Engineer: What is the target, and where is the site?

Analyst: It is hemerythrin from Pseudomonadota, possibly just one domain of it. The site is a helical surface that mixes hydrophobic and charged side chains. Every structure and binding effect here is predicted by computation, not measured.

Engineer: The target sequence is: MAHLIWTDQMSTGIAEQDEQHKILIELINRLNDAIQERKDAEILGTVLTELSNYAVHHFGYEEALMDRHGYADTAVHKLEHQTFIEWMAGIKRKLAEEEAAVSAQVINFLRMWVTGHIMKTDRRMGQELSKIAPE

The starting design, a 65-residue minibinder, is: DSALDRRNKREFIPYARRFLRRISRRHPLYREAARLARRIRRMPADEVFPLQQAFLRVAFRYDRQ

This is the structural model for those sequences.
């Protein structure tokens, strides 16, 4: 499957958030490469764990920023973060139990979720926070 | 809606179908998930993400039982 490529349409207007999103995209592309190279479950589990760990770090950044500024939609935004983390944990568990192969379906899901969250939820956050912090 | 929005909506379809085929049609969560999937199909691609999130939460609740 082709790599997910950053485009300016994904920018939230917050530079640090954009840089962290680029790192998430790179980690998704590393998982895609491992699947295309038919790496075993141990290697795929390692890449999934790295992606999951970075996602937790990145979500922590966003949540701290939202809490610091009193962002009105903080609770809904955090619920989306929790949903992703729980989904990732489920995939890792199924891989460890050999109940499902990590495959193109997982990559397609990650691409859909990450780009949707960035394009809709994170961009709304960036737009609203720019109104509070005038420049 | 953008080409990325349309691709994301399209790529959700196989995931939703696979889940719905996996669970019993009599299960209460089947009806909830199926209702969400029908709504998602009718919505513009740039509006579906919250309903896709709701679908995922239903699937997650089923898998935790």
């Amino acid at each position: 499957m082709a790599h997910l490529i950053w485009t300016d349409q994904m920018s939230t207007g917050i530079a640090e958030q954009d840089e962290q999103h680029k790192i998430l995209i790179e980690l998704i592309n590393r998982l895609n490469d491992a699947i295309q190279e038919r790496k075993d479950a141990e290697i795929l589990g390692t890449v999934l764990t790295e992606l999951s760990n970075y996602a937790v770090h990145h979500f922590g950044y966003e949540e701290a920023l939202m809490d610091r500024h009193g962002y009105a939609d903080t609770a809904v935004h955090k619920l989306e973060h929790q949903t992703f983390i729980e989904w990732m944990a489920g995939i890792k568990r199924k891989l460890a139990e050999e109940e499902a192969a990590v495959s193109a379906q997982v990559i397609n899901f990650l691409r859909m979720w990450v780009t949707g969250h960035i394009m809709k939820t994170d961009r709304r956050m960036g737009q609203e926070l720019s109104k509070i912090a005038p420049e | 809606d953008s080409a990325l929005d349309r691709r994301n909506k399209r790529e959700f379809i196989p995931y939703a179908r696979r889940f719905l085929r996996r669970i019993s049609r009599r299960h209460p969560l089947y009806r909830e998930a199926a209702r969400l999937a029908r709504r998602i199909r009718r919505m513009p691609a740039d509006e579906v993400f919250p309903l896709q999130q709701a679908f995922l939460r239903v699937a997650f609740r089923y898998d935790r039982q």

How do they meet?

Analyst: The binder's first helix lies against target Phe109, Met112 and Thr115, and its third against target Glu80, Thr83 and Trp113. Binder Asp5, Asp63 and Arg64 form salt bridges with target Lys120, Lys94 and Glu86, respectively.

Engineer: The first trial swaps binder arginine 7 to tryptophan and arginine 57 to glutamine. What happens?

Analyst: The modelled interface deteriorates. Arg7 sits near the like-charged target Arg111, and Arg57 rests on target Leu79. The variant has no reliable placement, so any relief of repulsion goes unseen, and neither swap can be singled out.

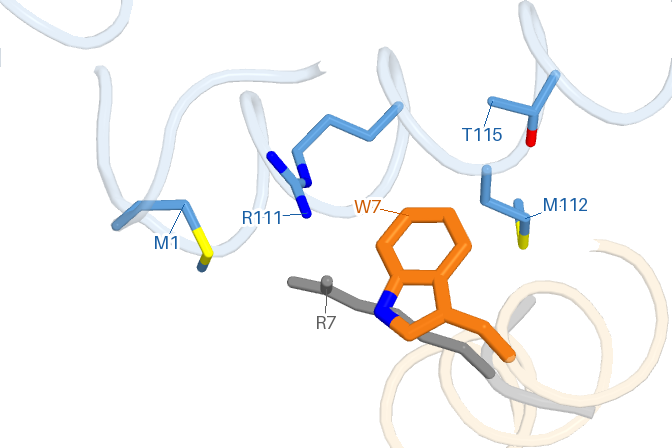
Binder arginine 7 to tryptophan near target Arg111, Met112 and Thr115, with the old side chain gray, the new one orange and target residues blue. In every panel, a dashed line is a polar contact in that particular model; the discussion ignores those that don't recur across predictions.

Engineer: What about glutamine 53 to leucine?

Analyst: That makes the modelled interface deteriorate. Gln53, in the third helix, lies against target Glu80 and Trp113 and hydrogen-bonds to the latter. Leucine is branched and cannot make that bond, but its pose is too uncertain to show what matters.

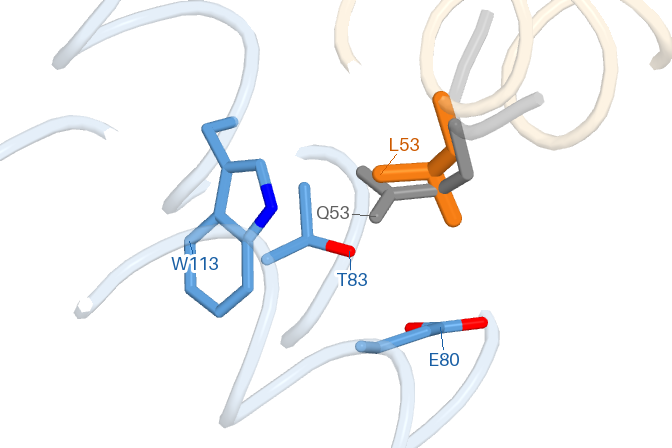
Binder glutamine 53 to leucine, with target Glu80, Thr83 and Trp113.

Engineer: And arginine 57 to lysine?

Analyst: The modelled interface deteriorates, leaving no dependable pose. Lysine keeps the charge, so arginine's reach or flat tip may matter against target Leu79.

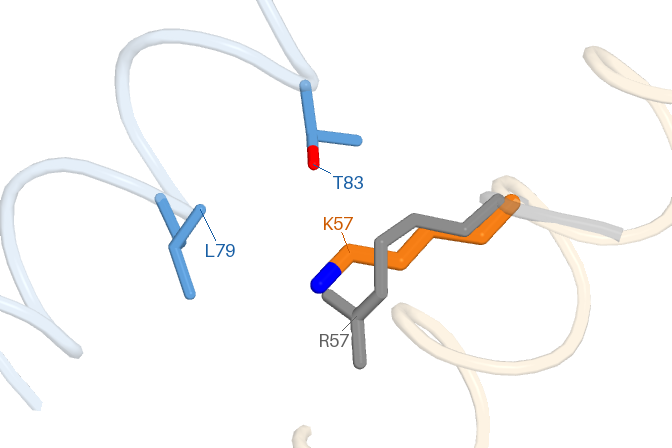
Binder arginine 57 to lysine, beside target Leu79 and Thr83.

Engineer: Suppose arginine 57 goes to leucine and arginine 64 to glutamate?

Analyst: Together they make the modelled interface deteriorate, and the pose is unresolved. Leucine shortens the side chain meeting target Leu79, while glutamate puts a like charge where Arg64 pairs with target Glu86. Either could be responsible.

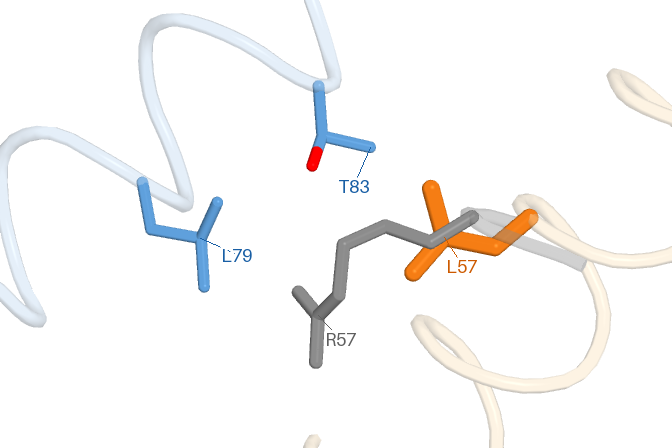
Binder arginine 57 to leucine, beside target Leu79 and Thr83.

Engineer: How do asparagine 8 to glutamine and glutamine 53 to alanine fare?

Analyst: The modelled interface deteriorates. Asn8, in the first helix, touches target Met112 and hydrogen-bonds to Thr115. A longer amide might misalign that bond, and alanine offers target Trp113 little surface, but no trustworthy pose confirms either idea.

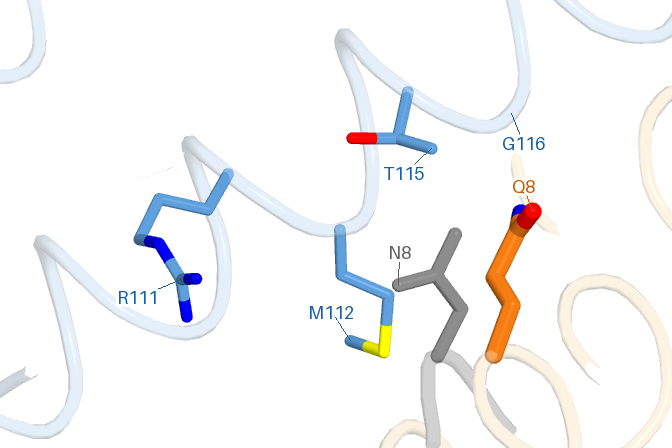
Binder asparagine 8 to glutamine, with target Arg111, Met112, Thr115 and Gly116.

Engineer: What does phenylalanine 60 to tyrosine do?

Analyst: With this swap the modelled interface deteriorates. Phe60, late in the third helix, leans on target Glu86. Tyrosine's hydroxyl may add unwelcome bulk, though the variant cannot be placed with confidence.

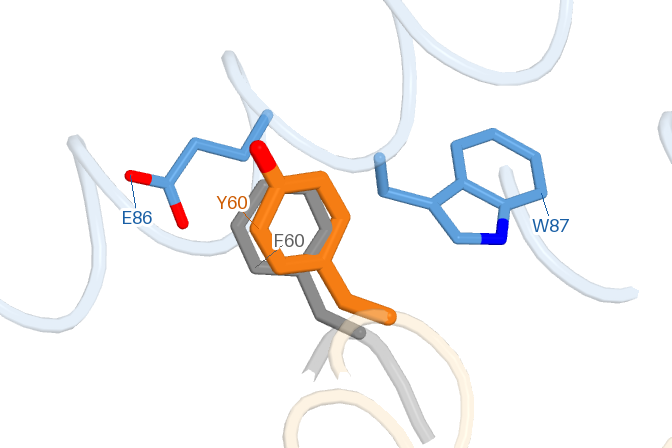
Binder phenylalanine 60 to tyrosine, near target Glu86 and Trp87.

Engineer: And phenylalanine 49 to methionine?

Analyst: The modelled interface deteriorates, and the docking becomes uncertain. Phe49 nestles against target Glu80, Trp113, Gly116 and His117. A flat ring probably covers the space over that glycine better than a flexible chain.

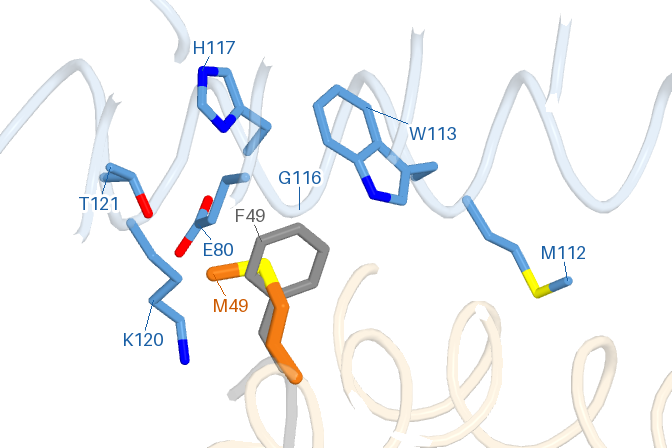
Binder phenylalanine 49 to methionine, with target Glu80, Trp113, Gly116 and His117 among its neighbours.

Engineer: What comes of phenylalanine 60 to asparagine?

Analyst: The modelled interface improves. Asn60 keeps the contact with target Glu86, adds one with Trp87 and hydrogen-bonds to the backbone of Thr83. Binder Leu56 now reaches target Trp87 too. A compact amide seems to suit this partly polar spot better than a ring. This becomes the best design so far.

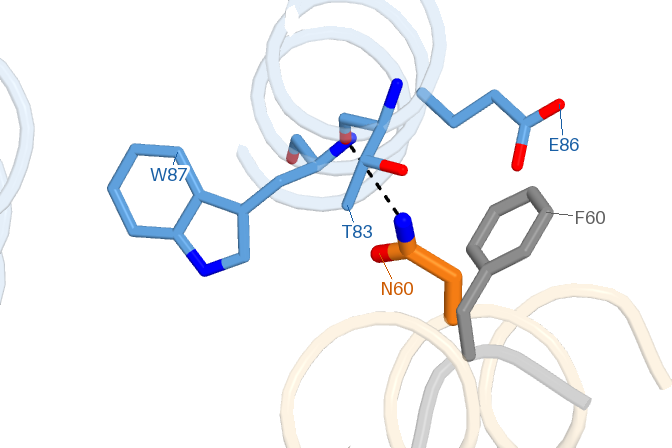
Binder phenylalanine 60 to asparagine, with target Thr83, Glu86 and Trp87.

Engineer: On that design, what about glutamate 11 to glutamine with phenylalanine 12 to isoleucine?

Analyst: The modelled interface deteriorates sharply, with no credible pose. Glu11 only grazes target Asn108, Arg111 and Met112, while Phe12 rests on Met112. Losing a negative charge near arginine could hurt, as could losing a ring against methionine.

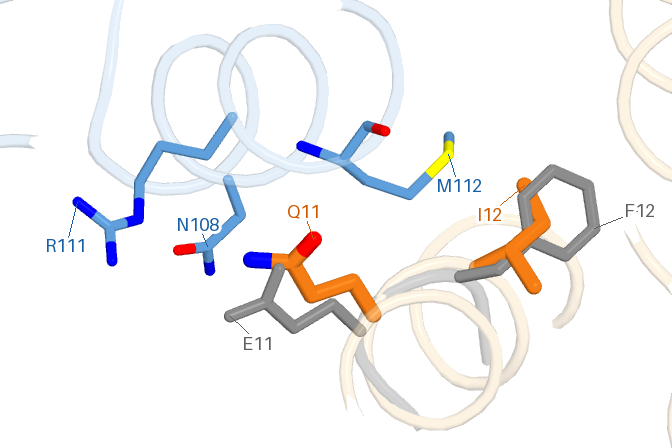
Binder glutamate 11 to glutamine and phenylalanine 12 to isoleucine, laid onto the earlier design's pose, with target Asn108, Arg111 and Met112.

Engineer: And leucine 4 to glutamate with asparagine 60 to phenylalanine?

Analyst: Here the modelled interface deteriorates. Leu4 touches target Met119 in the best design so far, whereas Glu4 touches Thr115. Phe60 meets target Thr83, Glu86 and Trp87 but loses the backbone hydrogen bond. Binder Glu11 gains a hydrogen bond to target Asn108, yet binder Leu56 leaves target Trp87, Arg57 leaves Thr83, and Asp63 loses its bridge to Lys94. That fits a preference for Asn60, although Glu4 may contribute.

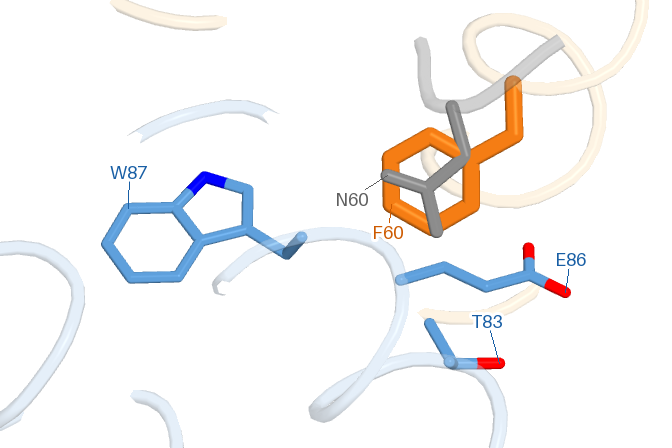
Binder asparagine 60 to phenylalanine, with target Thr83, Glu86 and Trp87.

Engineer: How does glutamine 53 to methionine do?

Analyst: It improves the modelled interface and joins Asn60 in the best design so far. Met53 still touches target Glu80 and trades the hydrogen bond to Trp113 for packing against it, so that bond appears dispensable. Given leucine's result on the starting design, a long, unbranched chain may matter more than hydrophobicity alone.

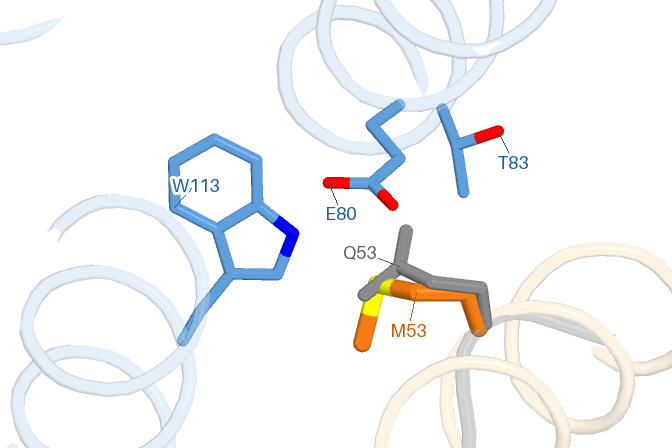
Binder glutamine 53 to methionine, with target Glu80, Thr83 and Trp113.

Engineer: What about arginine 18 to glutamine plus asparagine 60 to lysine?

Analyst: The modelled interface deteriorates greatly, and no pose is convincing. Arg18 just brushes target Gln105 in this design. Lysine could pair with target Glu86 in principle, but may be too long to reproduce Asn60's bond to Thr83. The two effects cannot be separated.

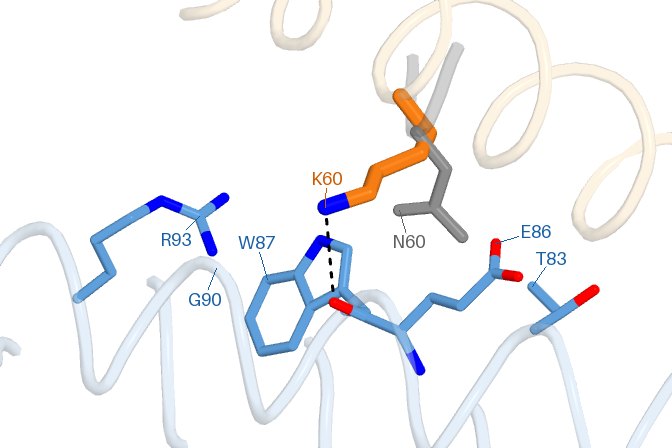
Binder asparagine 60 to lysine, with target Thr83, Glu86, Trp87, Gly90 and Arg93.

Engineer: And methionine 43 to lysine?

Analyst: The modelled interface is essentially unchanged. Neither side chain keeps in contact with the target from this loop position. Met43 stays.

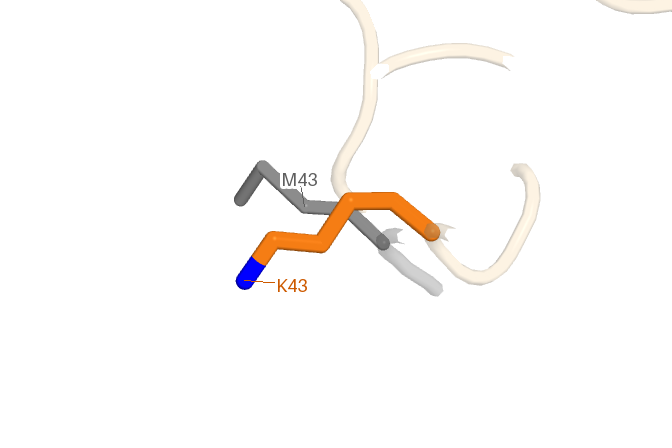
Binder methionine 43 to lysine, with no target residue close enough to be drawn.

Engineer: What follows from arginine 22 to lysine?

Analyst: The modelled interface holds about steady. Both put a positive charge from the first helix near target Lys94, so any repulsion presumably persists. Arg22 stays.

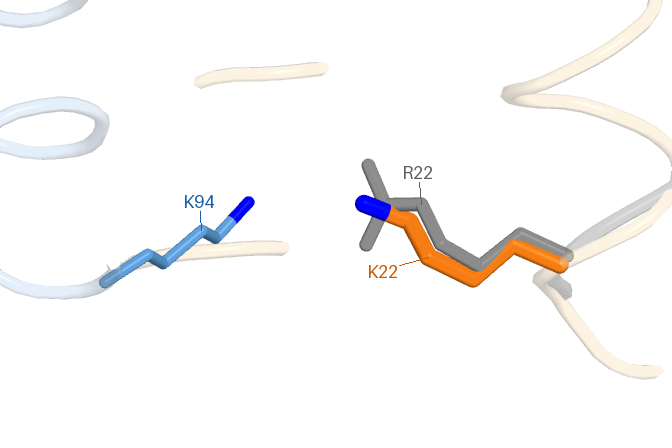
Binder arginine 22 to lysine, near target Lys94.

Engineer: How about arginine 7 to tyrosine with asparagine 60 to aspartate?

Analyst: That pair makes the modelled interface deteriorate severely, and its placement is unreliable. Tyrosine removes the like charge near target Arg111 but adds a ring. Aspartate cannot donate Asn60's hydrogen bond to the target Thr83 backbone and brings negative charge near Glu86, a plausible cause that this trial does not isolate.

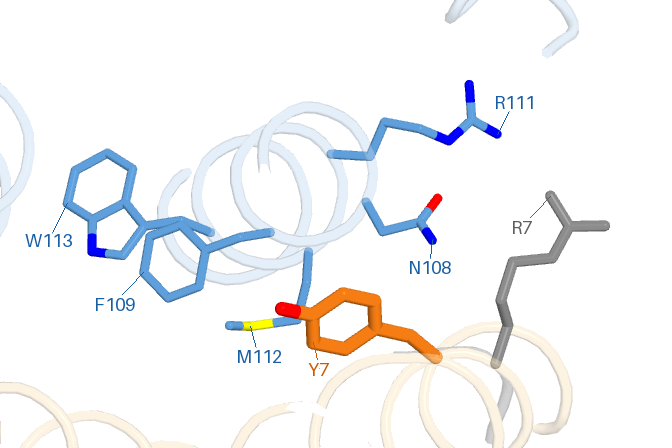
Binder arginine 7 to tyrosine, laid onto the earlier design's pose, with target residues including Asn108, Arg111 and Met112.

Engineer: And tyrosine 15 to arginine?

Analyst: The modelled interface deteriorates. Arg15 touches target Phe109, as Tyr15 does, and adds a hydrogen bond to the backbone of Gln105. Ring-against-ring packing is apparently worth more to the first helix than that extra bond.

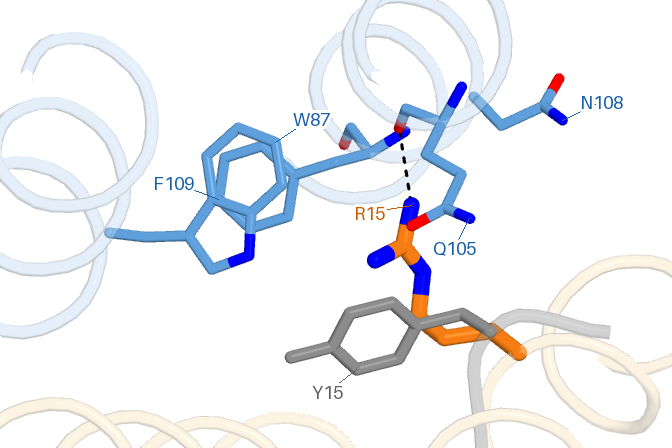
Binder tyrosine 15 to arginine, with target Trp87, Gln105, Asn108 and Phe109.

Engineer: What do proline 14 to alanine and leucine 56 to isoleucine give?

Analyst: The modelled interface improves greatly, and both swaps are kept. Position 14 makes no lasting target contact either way, and Ile56 meets target Thr83, Trp87 and Phe109 just as Leu56 does. Binder Glu11 now presses against target Asn108 and hydrogen-bonds to it. Replacing proline may regularize the first helix, or isoleucine may fit more snugly, but the contacts do not settle which.

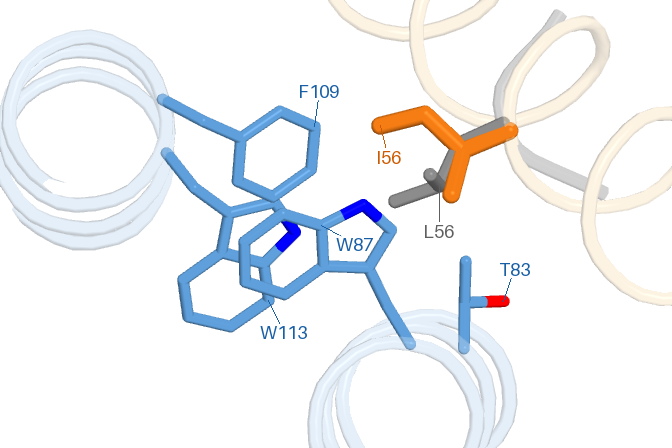
Binder leucine 56 to isoleucine, with target Thr83, Trp87, Phe109 and Trp113.

Engineer: Which design is best overall?

Analyst: That one, carrying Ala14, Met53, Ile56 and Asn60. Its modelled interface is confidently placed and much improved over the start.

Its sequence is: DSALDRRNKREFIAYARRFLRRISRRHPLYREAARLARRIRRMPADEVFPLQMAFIRVANRYDRQ

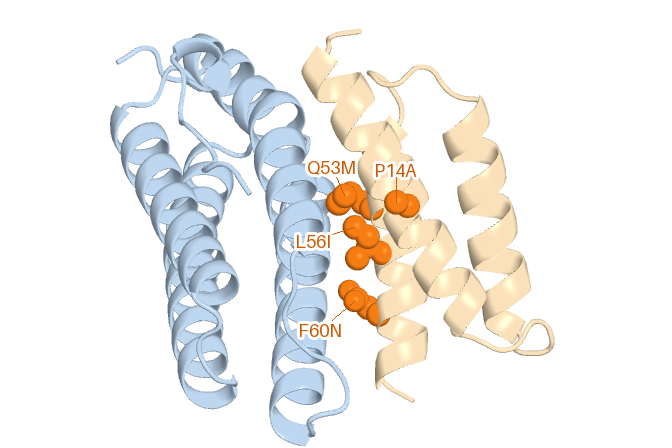
The whole final complex, with the target pale blue, the binder pale orange and side chains that differ from the start as orange spheres.

Engineer: So what does this target want from a binder?

Analyst: On the third helix, the predictions favor Phe49 over target Gly116 and His117, a long, unbranched Met53 against Trp113, and a branched hydrophobic residue at 56 against Trp87 and Phe109. They also favor Arg57 on target Leu79 and a small, neutral Asn60 bonding to the Thr83 backbone.

On the first helix, they favor aromatic Tyr15 against target Phe109. The best design also keeps Asn8 and Phe12 on target Met112, Glu11 on Asn108, and the flanking salt bridges from binder Asp5, Asp63 and Arg64, though none is tested alone. Ala14 and Ile56 are supported only as a pair.

The predictions argue against methionine at 49, leucine at 53, lysine at 57, arginine at 15 and aromatic rings at 60. Charged residues at 60 and rings at 7 also look unpromising, but that evidence comes only from combined swaps.